User: A tryptophan sits on a strand of my target, a bacterial luciferase-like domain-containing protein. How does my minibinder meet the site around it?

Target: MKFGTFLLLQSPSARSSEEVFDRGTELTQAADELGFHSVWAAEHHFSTYGYLSRPLMYAQHLASKTERIRVGTAVIVVPLHHPLIIAEEIATADLLSGGRLDVGLGRGYQRYEFERLGQDLGESRGRWEEAVDIMLLAFSGNPFSYDGKYYQIPETSVFPQPKQNPHPPIWVVGQS

Starting binder: NLVERDLLRDEEDNVLADIEVEYDTETGEFTVWFVTIDLREDGAPIDFLKVARMAEEKAEEIAMRILENR

Co-folded model of the target and the binder:
Amino acid sequence: MKFGTFLLLQSPSARSSEEVFDRGTELTQAADELGFHSVWAAEHHFSTYGYLSRPLMYAQHLASKTERIRVGTAVIVVPLHHPLIIAEEIATADLLSGGRLDVGLGRGYQRYEFERLGQDLGESRGRWEEAVDIMLLAFSGNPFSYDGKYYQIPETSVFPQPKQNPHPPIWVVGQS
Amino acid sequence: NLVERDLLRDEEDNVLADIEVEYDTETGEFTVWFVTIDLREDGAPIDFLKVARMAEEKAEEIAMRILENR
């Protein structure tokens, strides 16, 4: 029986951010101790509904505080970020976790997050589709270029490359 | 695959977690997903190890129901 859990990382009682992150760490250590397969963290911005804006940083922190449990994102809001930067962060977290990273990717739906980050929610599907393609090319380890509707990337190679081959397991919303 | 969901509750009937159990009919494997429905709004500390053990026990109950009803 394989167990996965999601960390909400909320502060409904105006607790400190440090306390919120410490509780998520304690739950993850308990899950690791019980032999759970994985723990997952979401991306949120500009709200105490979810304190975690950088789920890859927290996933790597959780990996450093545990021994066996897999750590993952559910999900990175891909259109809010440059896909090459996400690829670099994924690869770095995968290396530092010793290959215990799982990556959930999604479009996002929170208009206020898009607005504050200068993104158009109406473009989120197209940006997400192109960004996923770009990240897969980045993980190939080969030079590539990209000329899409939303992203234009001159020929480049991406470093570092992830520890897991060909990359961490990638999960997308709506994949069935 | 067969999927069943239930709620983990404490002795006072508060919801502690939302639990989903998936049974893969081809492999015979169980996958359990749970969301800790969050820590008390009043700020009372929750023993995370205890909640995780309760979630494991609840998932076993759900898994038995799936096998009985397949």

Expert: That tryptophan, target W40, touches binder W33. The binder's third strand pairs with the target backbone at K2, G4 and F6, while its helix covers target F3, L27, L34 and F36. All structures and binding effects here come from computation, not measurement. Each candidate is compared with the reference, the best design so far.

User: What happens to binding when the binder carries F48Y?

Expert: Predicted binding deteriorates. On the binder's helix, F48 rests against target L27, whereas tyrosine yields no reliable placement. Its hydroxyl may be unwelcome beside that nonpolar side chain.

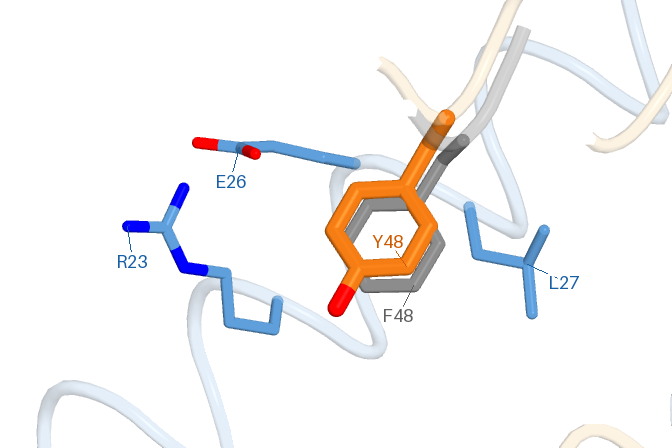
F48Y near target R23, E26 and L27, with the old side chain gray, the new one orange and target residues blue. Each close-up shows one of several predicted models, with close polar atoms joined by dashes; some don't hold up in repeat predictions, and the text doesn't count them.

User: Say whether F30L/L39Y raises binding.

Expert: It doesn't; predicted binding is flat. Binder strand position 30 still touches target M1 and pairs with K2, and loop position 39 still meets target R15 and R23. Binder E29 gains a salt bridge to target K2, and binder G43 a backbone hydrogen bond to R15, without evident net benefit. Neither mutation is kept.

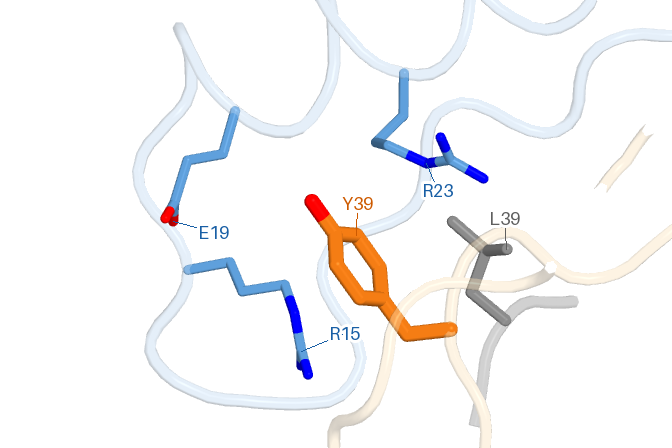
L39Y near target R15, E19 and R23.

User: Is F48Q a gain-of-affinity mutation?

Expert: No, it reduces predicted affinity, and the candidate's placement is uncertain. As with tyrosine, a polar group probably suits target L27 less than phenylalanine's plain ring does.

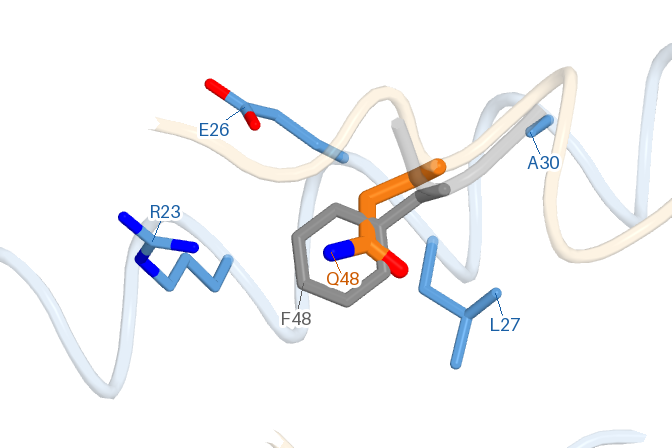
F48Q beside target R23, E26, L27 and A30.

User: Is V32M/F34R expected to bind less well than the reference?

Expert: Yes, much weaker binding is predicted. Both positions belong to the binder's pairing strand, where V32 touches target M1 and F3, and F34 touches target T5 and F36. No dependable arrangement emerges for the candidate. Burying a charge or crowding the strand could be responsible, but the mutations aren't separated.

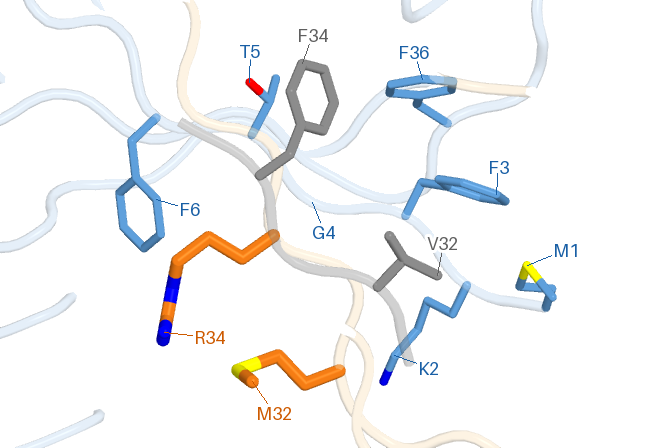
V32M/F34R laid onto the reference's pose, with target M1 through F6 and F36.

User: What does F30T/R53Y do to binding?

Expert: Predicted binding deteriorates sharply. In the reference, strand residue F30 covers target M1, and helix residue R53 only grazes target L34. The new contacts can't be assigned with confidence, so the cause remains open.

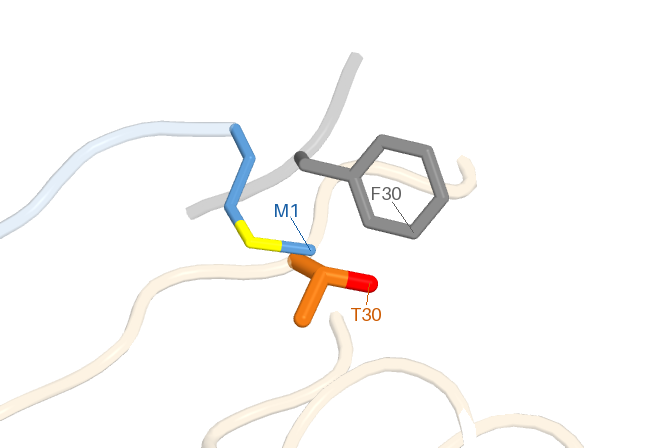
F30T beside target M1.

User: Say whether W33R raises binding.

Expert: It doesn't; it lowers predicted binding. Binder W33 lies across target G4, F6 and W40, while arginine finds no convincing position. That aromatic patch plausibly prefers a broad ring to a flexible, charged chain.

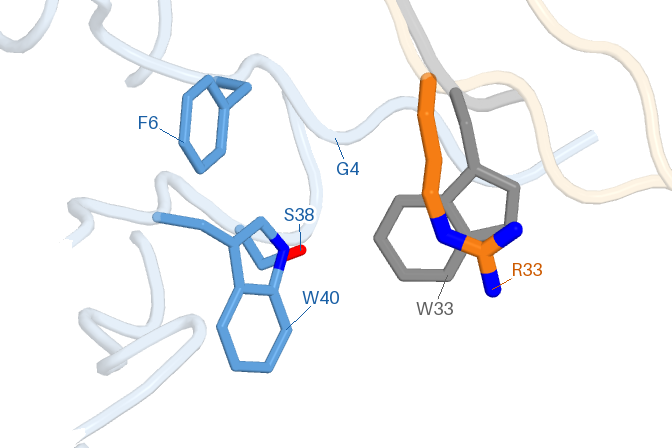
W33R with target G4, F6, S38 and W40.

User: Does A52L bring a gain in affinity?

Expert: Yes, predicted affinity improves greatly, and this candidate becomes the reference. Alanine on the binder's helix reaches only target F36; leucine also reaches L27, A30, A31 and L34, apparently filling a hydrophobic hollow. Binder L49 additionally meets target E33, and binder E56 meets target F36.

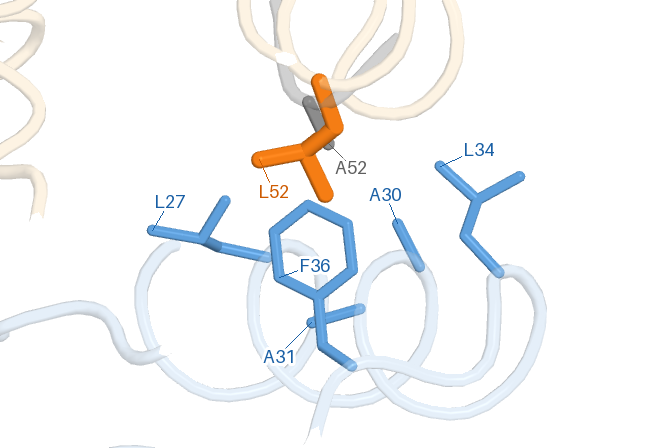
A52L among target L27, A30, A31, L34 and F36.

User: Would one expect L52W/E56Y to bind less well than the reference?

Expert: Yes, far weaker binding is expected. Tryptophan keeps target L34 and F36 but loses L27, A30 and A31, while tyrosine, a helical turn along, keeps target F3 but loses F36. Binder F34, F48 and L49 also shed contacts. Tryptophan may be too bulky for the hollow, though tyrosine could share the blame.

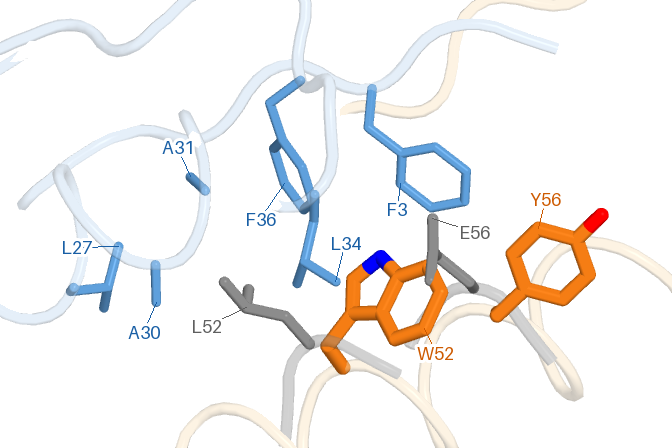
L52W/E56Y with target F3, L27, A30, A31, L34 and F36.

User: What happens when the binder carries F48R?

Expert: Predicted binding falls steeply. Binder F48 now lies against target R23, E26 and L27, and arginine has no trustworthy placement. Together with tyrosine and glutamine, it suggests that this spot needs nonpolar packing despite the charges nearby.

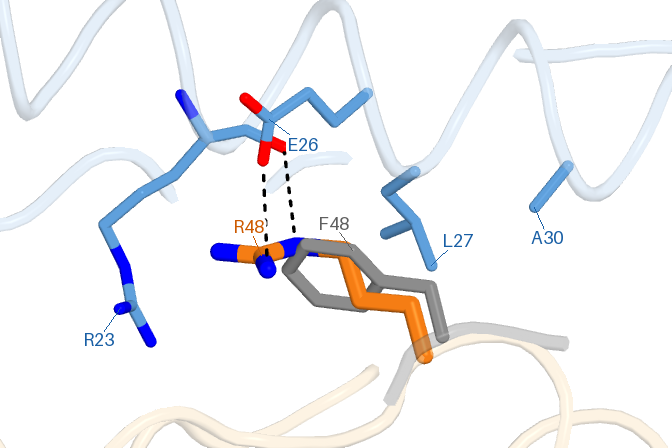
F48R near target R23, E26, L27 and A30.

User: Say whether T36V raises binding.

Expert: It does, by a large predicted margin, and it joins A52L in the reference. This binder strand position touches target L27 both before and after. Valine swaps threonine's hydroxyl for a methyl, probably a better match for leucine at nearly the same size. Binder D38 also gains a backbone hydrogen bond to target R15.

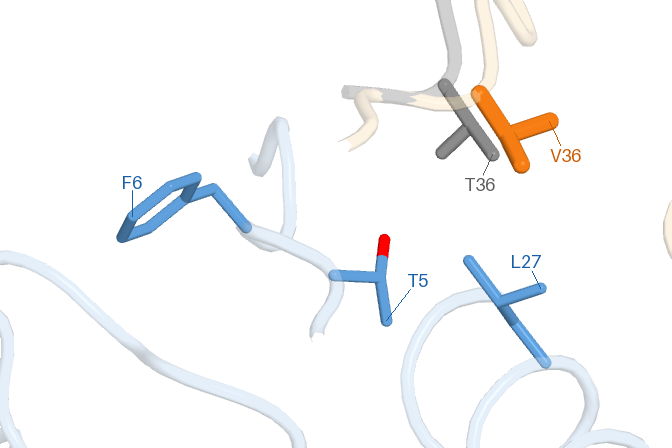
T36V beside target T5, F6 and L27.

User: Is F34A/G43D a gain-of-affinity pair?

Expert: No, predicted affinity is about unchanged, so the reference stands. Alanine gives up packing against target F3, G4, T5 and F36, plus the backbone bond to F6. In the binder's loop, glycine merely brushes target R23, whereas aspartate forms salt bridges with R15 and R23 and a backbone hydrogen bond to R23. The effects might cancel, or both might be small.

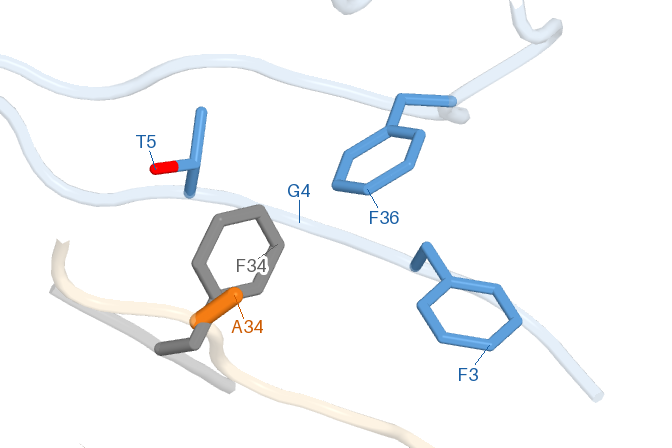
F34A with target F3, G4, T5 and F36.

User: Is weaker binding predicted with A44Q?

Expert: No, comparable binding is expected, and the mutation isn't kept. This binder loop alanine hardly reaches target R23, and glutamine makes no lasting target contact, so little seems to be at stake.

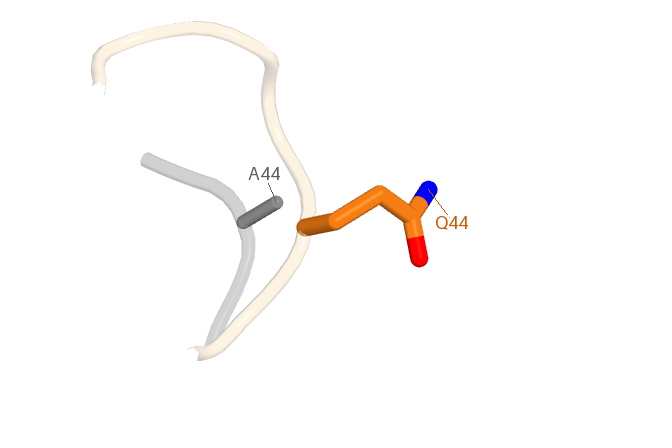
A44Q, with no target residue close enough to draw.

User: How does binding respond to A59W?

Expert: It is predicted to deteriorate severely. Alanine on the binder's helix touches target F3. Tryptophan adds target M1, but binder F30 and V32 both lose their contact with it, suggesting that the large ring disrupts packing along the paired strands.

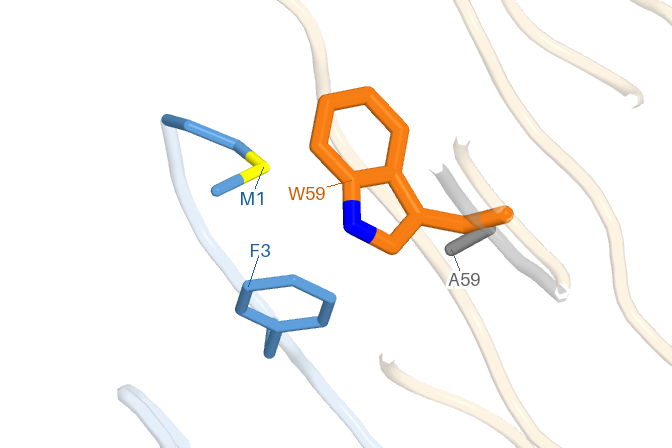
A59W beside target M1 and F3.

User: Say whether F34A alone raises binding.

Expert: It doesn't; predicted binding is flat, and binder F34 stays. The ring's packing disappears, but the backbone hydrogen bonds to target G4, T5 and F6 remain. The backbone seems to matter more than the ring here, which implies that G43D adds little in the earlier pair.

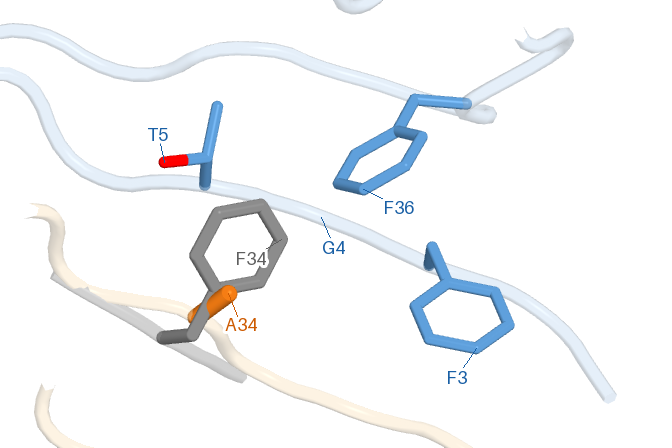
F34A near target F3, G4, T5 and F36.

User: Does L39N/A55V give a gain in affinity?

Expert: Yes, predicted affinity improves, and both mutations are carried forward. In the binder's loop, leucine rests on target P12, while asparagine only skims Q10, P12 and R15. On the helix, valine settles against target F3, which alanine scarcely reaches. Closer packing or a more polar loop could help, but neither mutation is tested alone.

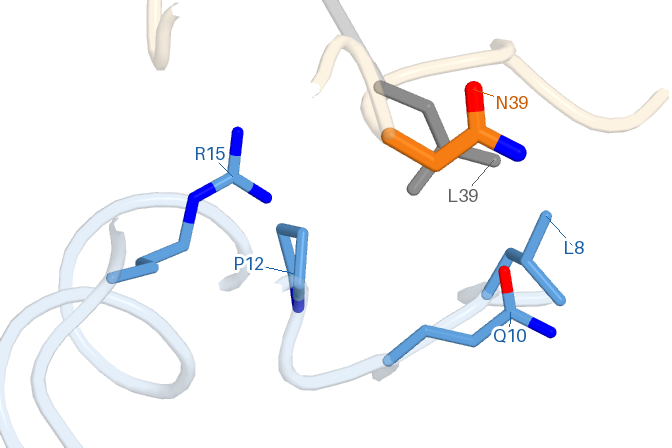
L39N near target L8, Q10, P12 and R15.

User: Which design comes out best overall?

Expert: The one carrying T36V/L39N/A52L/A55V. It is predicted to bind far better than the start, with a confidently modelled interface.

Its sequence: NLVERDLLRDEEDNVLADIEVEYDTETGEFTVWFVVIDNREDGAPIDFLKVLRMVEEKAEEIAMRILENR

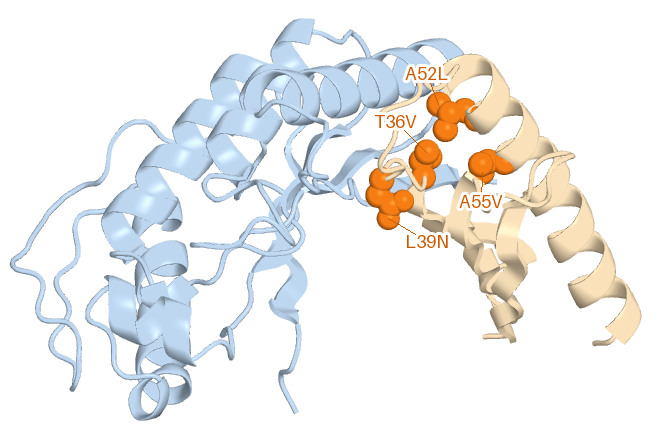
The whole final complex, with the target pale blue, the binder pale orange and side chains that differ from the start as orange spheres.

User: What does this target want from a binder?

Expert: The predictions favor a strand whose backbone, at binder positions 30, 32 and 34, pairs with target K2, G4 and F6. Along it, they favor aromatic W33 against target F6 and W40, and nonpolar V36 against target L27, while position 34 tolerates alanine. On the binder's helix, they favor phenylalanine at 48, leucine at 52 in the hollow between target L27 and F36, and a small residue at 59, with valine at 55 possibly helping against target F3.

They disfavor polar or charged replacements at binder 48, arginine at 33 and tryptophan at 59, as well as the pairs V32M/F34R, F30T/R53Y and L52W/E56Y. Extra salt bridges at the edge bring no clear predicted gain; the largest gains come from nonpolar side chains sized to fit.